# Substitutions in an antibody Fv directed at an HPt domain-containing protein

A helical phenylalanine, contacted by both chains of the starting antibody Fv, marked the site on the target, an HPt domain-containing protein. All structures and outcomes below were computed, and none was checked by experiment.

Target sequence: MGVLAQLEVEFDIEIVGDFISHYAIMFENMEPLIIGLSKKERYADNIGDIFRIFHNMKSAAGFLKLDPIIKLAVLCEDIVEEARVLKGPASEEFIDWLLLVSDQFEKYRKDVEDDADFFTVLNPLIIKVPHTLERA

Starting design: VH: EVQLVQSGAEVKKPGESLKISCKGSGYNFTEHSIGWVRQMPGKGLEWMGIIFLKRSRARYSPSFQGQVTISADKSISTAYLQWSSLKASDTAMYYCARLLNFFNFNPDLEYWGQGTLVTVSS VL: QSVLTQPPSVSGAPGQRVTISCTGSSSNIDGFSDVHWYQQLPGTAPKLLIYGNGFRPSGVPDRFSGSKSGTSASLAITGLQSEDEADYYCQSVDSSEQAIVFGGGTKLTVL

Predicted structure:
Amino acid sequence: MGVLAQLEVEFDIEIVGDFISHYAIMFENMEPLIIGLSKKERYADNIGDIFRIFHNMKSAAGFLKLDPIIKLAVLCEDIVEEARVLKGPASEEFIDWLLLVSDQFEKYRKDVEDDADFFTVLNPLIIKVPHTLERA
Amino acid sequence: EVQLVQSGAEVKKPGESLKISCKGSGYNFTEHSIGWVRQMPGKGLEWMGIIFLKRSRARYSPSFQGQVTISADKSISTAYLQWSSLKASDTAMYYCARLLNFFNFNPDLEYWGQGTLVTVSS
Amino acid sequence: QSVLTQPPSVSGAPGQRVTISCTGSSSNIDGFSDVHWYQQLPGTAPKLLIYGNGFRPSGVPDRFSGSKSGTSASLAITGLQSEDEADYYCQSVDSSEQAIVFGGGTKLTVL
């Protein structure tokens, strides 16, 4: 039984459908926010918005018991929480890492939407969390 | 500006039917859900249920399942709360509310209607 | 009996700090579920005060703060003012019931 079918057995179909559609909307906004972290004047607002996106993903995935999404959202929220106290601009390493994360979340979204039997394997480069968050 | 405007106060007798309304404006009505909250006199807030407007499907708190009907008319951006047969214990303030965040299943109720006082007495 | 337990009342003098607790269980307050807080001034509709455990909507002063730990959440109000006299409600989602739950409410009195 695929991921979507399992969700629809345990959870109300309107809740599941709402999750899928809002997940897609969040990703449409994610990449511009990440790219904008390279500009010092946008950093504070954009990092705050990115934090809220990962926080909301953690909460939603936790409710729906979507373990791979939970684990990625927790990791991302923790890293971005550290970044929130910085003034920016973001390092290229941090921006590149966030773009890999964004791509991984999109793969997870597609796995759910397509009723995949298994979630896409985590890109191993994501495990190597960025060493530096700000540009020197 | 997002606004939720509810229908006026009602005075009813037990056994009568009632349909109260909540009109949304200043946003895309079908992109957001509307929830209903009861507050009995001197009491706290109680969740009644929600309507998912894309498919016009209601979901009720267990305590209110079968007690009320939640519905909507998307053409006039209006949600409804309806009783087929009122009881004296239905005397309360009824609020409609709309979510702040993207995800409707963990709502943070940012926008509230002004409330509709329903009084049911013999 | 409400699913989320709040003290029925708290009080403080102007300028003081007060906290309001919200105690649940692992099915409604855990590491993933958000707790929201509402202020209800006398004779008015509730107003969203804190969302996502500790985020403030636009227009809410920073003397209001929220936190979550274990199966409990807390609302803190510093620099207490007379206009803070209101009822305060916490709210979460119970995962086993897949339903929204409110705390019983706390009446804040400013002395």

Binder residues are labelled HC (heavy chain) or LC (light chain) and numbered sequentially along each chain; unlabelled residues belong to the target. Initially, that phenylalanine, Phe63, met HC Phe105 and LC Val93, Ser95 and Gln98, while HC arginines faced Asp12 and Glu14. Each candidate was built from and compared with the working design, the best up to that point.

1. Scoring HC F103D with LC S95Y suggested far poorer binding. HC Phe103 had rested against His22, Met26 and Asn56, and LC Ser95 against Phe63. The candidate could not be placed reliably and was dropped. Replacing a packed ring with a charge may have been costly, although neither substitution was isolated.

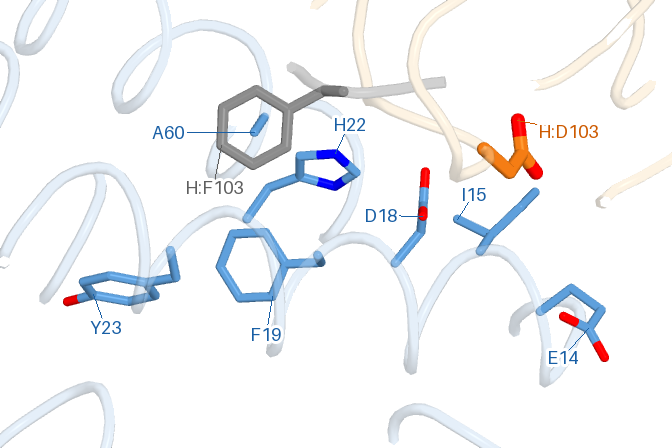
HC F103D overlaid on the earlier pose near Phe19 and His22, with the old side chain gray, the new orange and target residues blue. Here and below, any dashes link polar atoms that lie close in one sampled model; a bond that most other predictions lack is treated as absent in the text.

2. If HC R57L, HC N106Y and LC F32D were made, binding would probably be severely compromised. The substitutions removed the arginine paired with Asp12 and the ring lying against Lys58, Gly62 and Ile70; HC Asn106 had only grazed Ser59. Either loss could have mattered, but no dependable pose emerged, and none was kept.

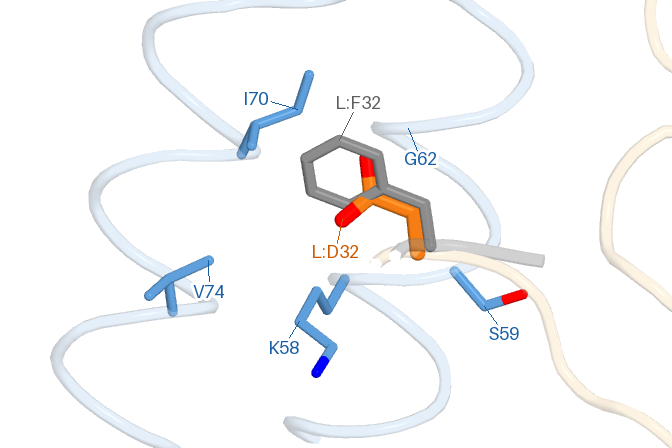
LC F32D overlaid on the earlier pose beside Lys58, Gly62 and Ile70.

3. The HC R55S and LC F32Y pair seemed to help predicted binding greatly and entered the working design. HC Ser55 hydrogen-bonded to Glu14 in place of a salt bridge, while LC Tyr32 preserved the phenylalanine's contacts. Elsewhere, HC Leu100 and Asn101 replaced HC Phe102 at His22, and HC Arg57 lost its bridge to Asp12. Less crowding among arginines may have contributed, but the credit could not be divided.

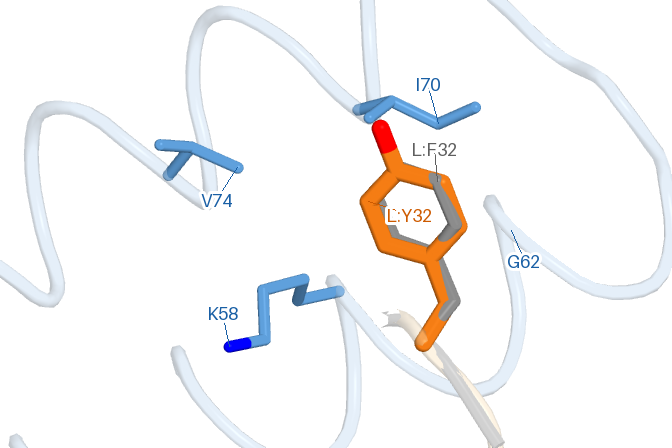
LC F32Y with Lys58, Gly62, Ile70 and Val74.

4. In the HC R57K, HC L100R candidate, modelled recognition was far poorer than in the working design. HC Arg57 had formed a salt bridge with Glu14, and HC Leu100 had contacted His22. With no reliable pose, the cause remained unclear, and the candidate was set aside.

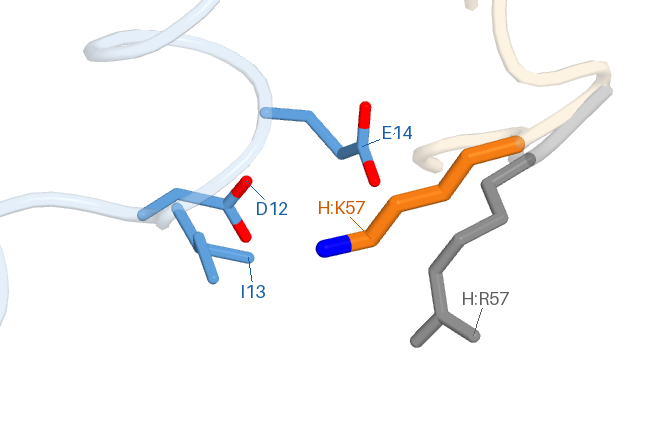
HC R57K overlaid on the earlier pose near Asp12 and Glu14.

5. For HC L100R with LC V93L and E97L, the computed binding verdict was strongly unfavorable. HC Arg100 lost the leucine's hold on His22, LC Leu93 still met Phe63, and LC position 97 stayed free of lasting contacts. HC Phe103 also left Phe63, suggesting a disruptive loop rearrangement. The working design stood.

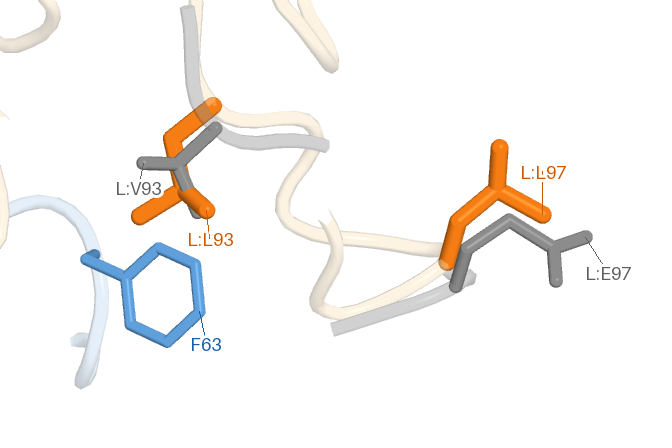
LC V93L and E97L with Phe63.

6. Introducing HC N101Y, HC F105Q and LC Y32D sharply lowered predicted affinity. In a shifted pose, HC Tyr101 reached Met26 and Asn56, and HC Gln105 met Ser59, Ala60 and Phe63. LC Asp32 held none of the tyrosine's contacts, plausibly because a short carboxylate cannot cover Gly62 and Ile70. The candidate was discarded.

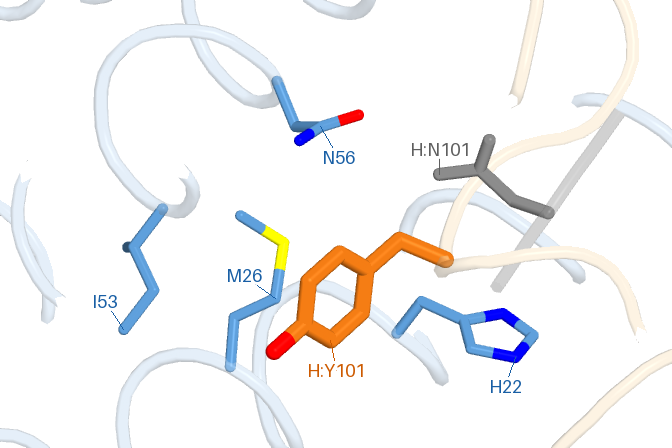
HC N101Y near His22, Met26 and Asn56, with the old binder overlaid on the new pose.

7. Scoring LC F55L with LC D94Y suggested much weaker binding, and neither was retained. LC Phe55 had lain against Phe51, Arg52 and His55, whereas LC Asp94 scarcely reached Phe63. Lost aromatic packing or added bulk could have been responsible, but the candidate's placement was uncertain.

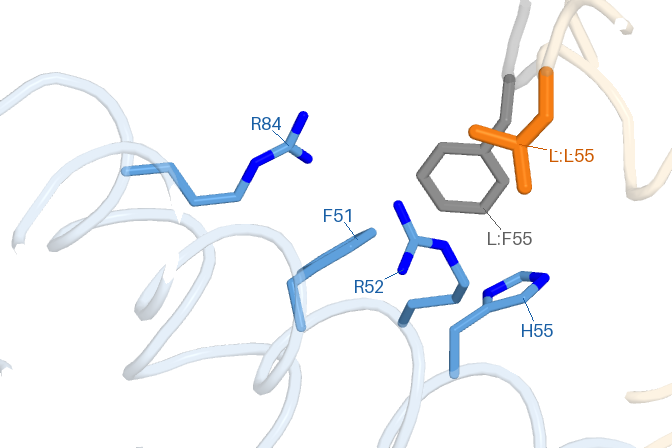
LC F55L with Phe51, Arg52 and His55.

8. If HC L99K, N101S and N104D were made, binding would probably be improved, and all three were carried forward. None of the new residues touched the target consistently, and the packing of HC Asn101 against Asp18 and His22 disappeared. The contacts did not explain the gain.

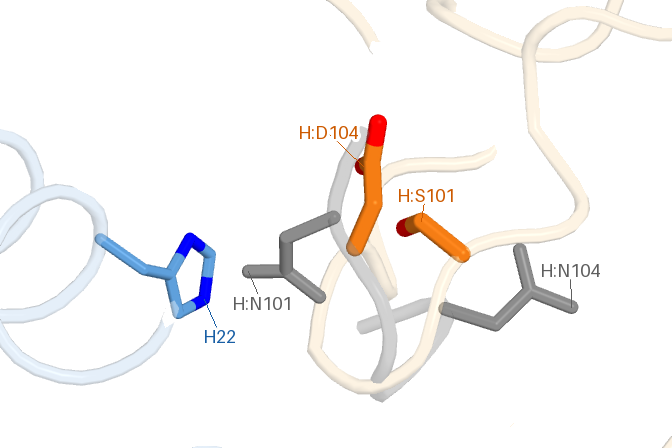
HC N101S and N104D near His22, with the old binder overlaid on the new pose.

9. The combination of HC F103M, LC Y32S and LC Q98N seemed to hurt predicted binding badly. HC Phe103 had by then occupied a hydrophobic patch formed by Ile15, Phe19, Ala60, Phe63 and Leu64. The substitutions removed two packed rings and shortened the glutamine that reached the backbone of Glu10 and Asp12. The candidate lacked a trustworthy pose and was dropped.

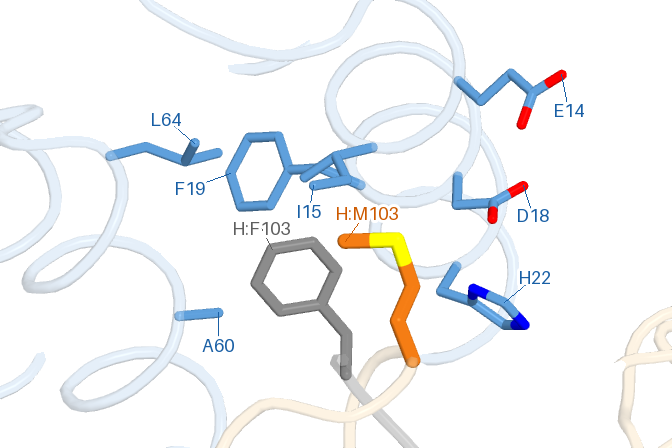
HC F103M among Ile15, Phe19, Ala60 and Leu64.

10. In the HC K54Q, LC Q98L candidate, computed recognition fell far below that of the working design, which stood. HC Lys54 had only brushed Ser21, and leucine could not reproduce the side-chain hydrogen bonding of LC Gln98. Without a credible pose, neither substitution could be blamed.

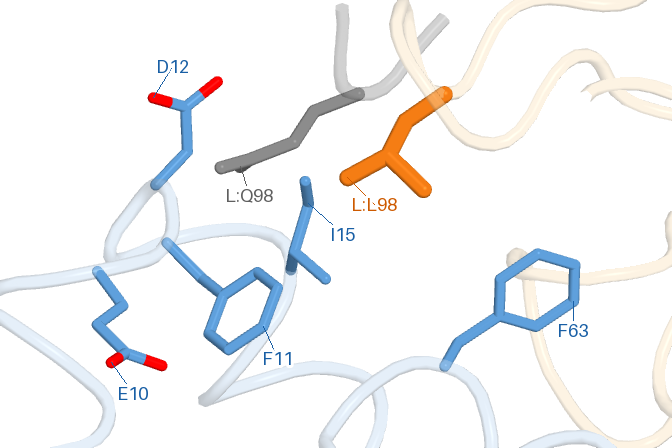
LC Q98L with Glu10, Phe11 and Asp12.

11. For HC F103Q with HC F105H, the predicted verdict was strongly unfavorable, and both were rejected. HC Gln103 retained only Ala60 from the hydrophobic patch, while HC position 105 moved from Asn56 to Ala60. A polar amide probably suited this nonpolar surface less well than a phenyl ring.

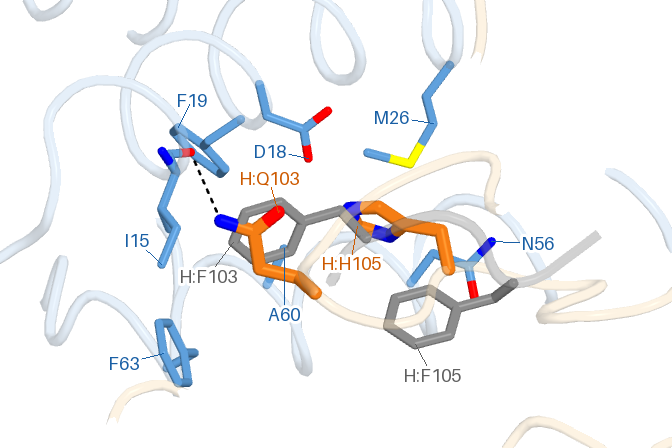
HC F103Q and F105H with Phe19, Asn56, Ala60 and Phe63.

12. Introducing HC S33V and LC V93L raised predicted affinity, and both joined the working design. HC Val33 remained marginal to Asp18, LC Leu93 stayed against Phe63, and HC Phe52 gained contact with Ile15. Larger nonpolar side chains may have tightened the fit. Candidate 5 had therefore not shown LC Leu93 to be inherently harmful.

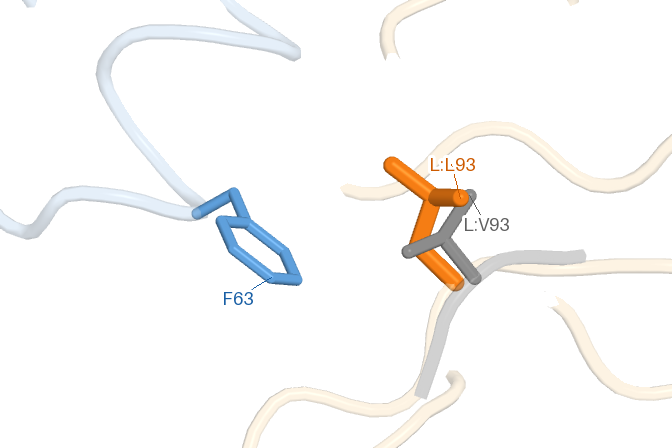
LC V93L beside Phe63.

13. Scoring HC R59Y, HC D104Y and LC F55H suggested far poorer binding. HC Tyr59 replaced the salt bridge to Asp12 with a hydrogen bond, and LC His55 only skimmed Phe51 and Arg84, where phenylalanine had packed against Phe51 and His55. New contacts from HC Tyr104 to Ile15 and Asp18 apparently did not compensate. None was kept.

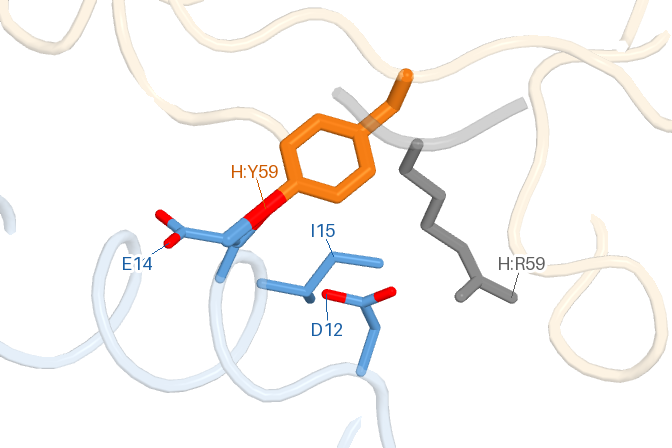
HC R59Y with Asp12, Glu14 and Ile15.

14. If HC R57K, L100R and L109S were made, binding would probably be improved, and this became the working design. HC Lys57 touched Glu14 without the former salt bridge, HC Arg100 left His22 and grazed Asp18, and HC Ser109 made no persistent contact. HC Phe103 gained His22 packing and a backbone hydrogen bond to Asn56. Since the first two substitutions had fared badly in candidate 4, HC Ser109 or the intervening substitutions presumably altered their effect.

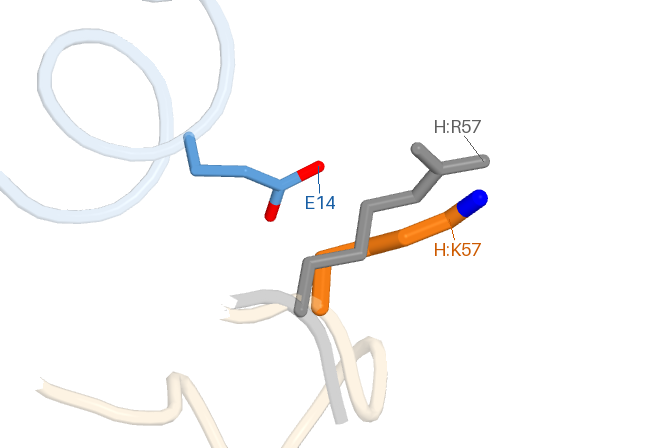
HC R57K beside Glu14.

15. With HC S101N, LC D94I and LC Q98L, modelled recognition roughly equalled that of the working design, which was retained. HC Asn101 hydrogen-bonded to His22 instead of Asp18, and LC Ile94 remained peripheral. LC Leu98 kept its packing against Phe11 and Phe63 but lost the hydrogen bonds, which were apparently dispensable or offset here.

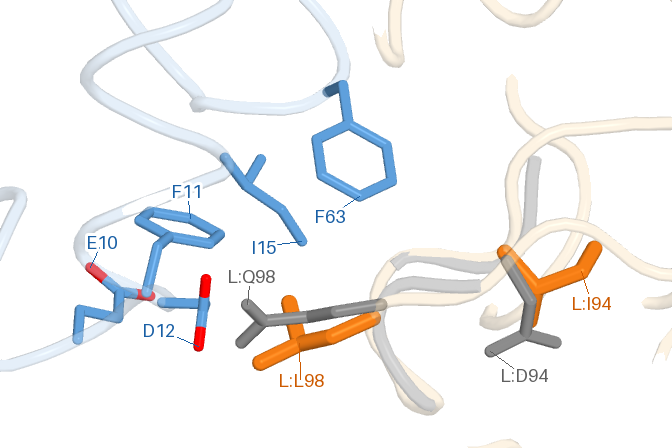
LC Q98L and D94I with Glu10, Phe11, Asp12 and Phe63.

Candidate 14 was the best overall and was predicted to bind far better than the starting design. It carried HC S33V, R55S, R57K, L99K, L100R, N101S, N104D and L109S, with LC F32Y and V93L.

Final design: VH: EVQLVQSGAEVKKPGESLKISCKGSGYNFTEHVIGWVRQMPGKGLEWMGIIFLKSSKARYSPSFQGQVTISADKSISTAYLQWSSLKASDTAMYYCARKRSFFDFNPDSEYWGQGTLVTVSS VL: QSVLTQPPSVSGAPGQRVTISCTGSSSNIDGYSDVHWYQQLPGTAPKLLIYGNGFRPSGVPDRFSGSKSGTSASLAITGLQSEDEADYYCQSLDSSEQAIVFGGGTKLTVL

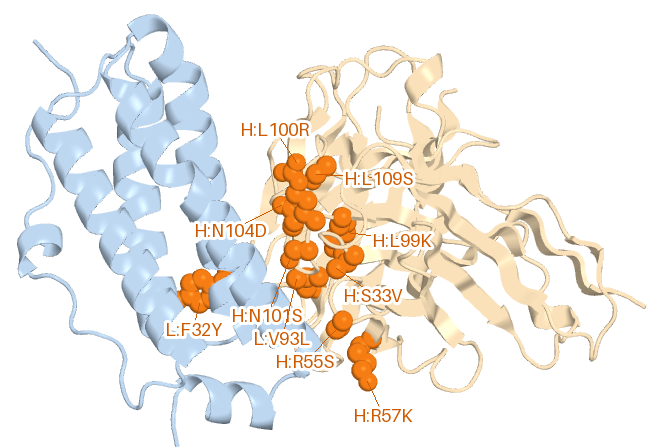
The final complex, with the target pale blue, the binder pale orange and side chains differing from the start as orange spheres.

Overall, the predictions favored aromatic rings on three target surfaces: HC Phe103 on the patch around Ile15, Phe19 and Phe63, LC Tyr32 against Lys58, Gly62 and Ile70, and LC Phe55 against Phe51, Arg52 and His55. Around these, they favored nonpolar LC Leu93 at Phe63, positively charged HC Arg59 at Asp12, and small hydrogen-bonding serines at HC 55 and 101 facing Glu14 and Asp18. LC Gln98 bonded to the target's loop backbone, although leucine was tolerated in one combination.

The predictions argued against replacing those three phenyl-bearing side chains with smaller, aliphatic or charged ones, since every candidate that did so fared far worse. Because substitutions always came in groups, these preferences remained inferences, and some depended on the surrounding sequence.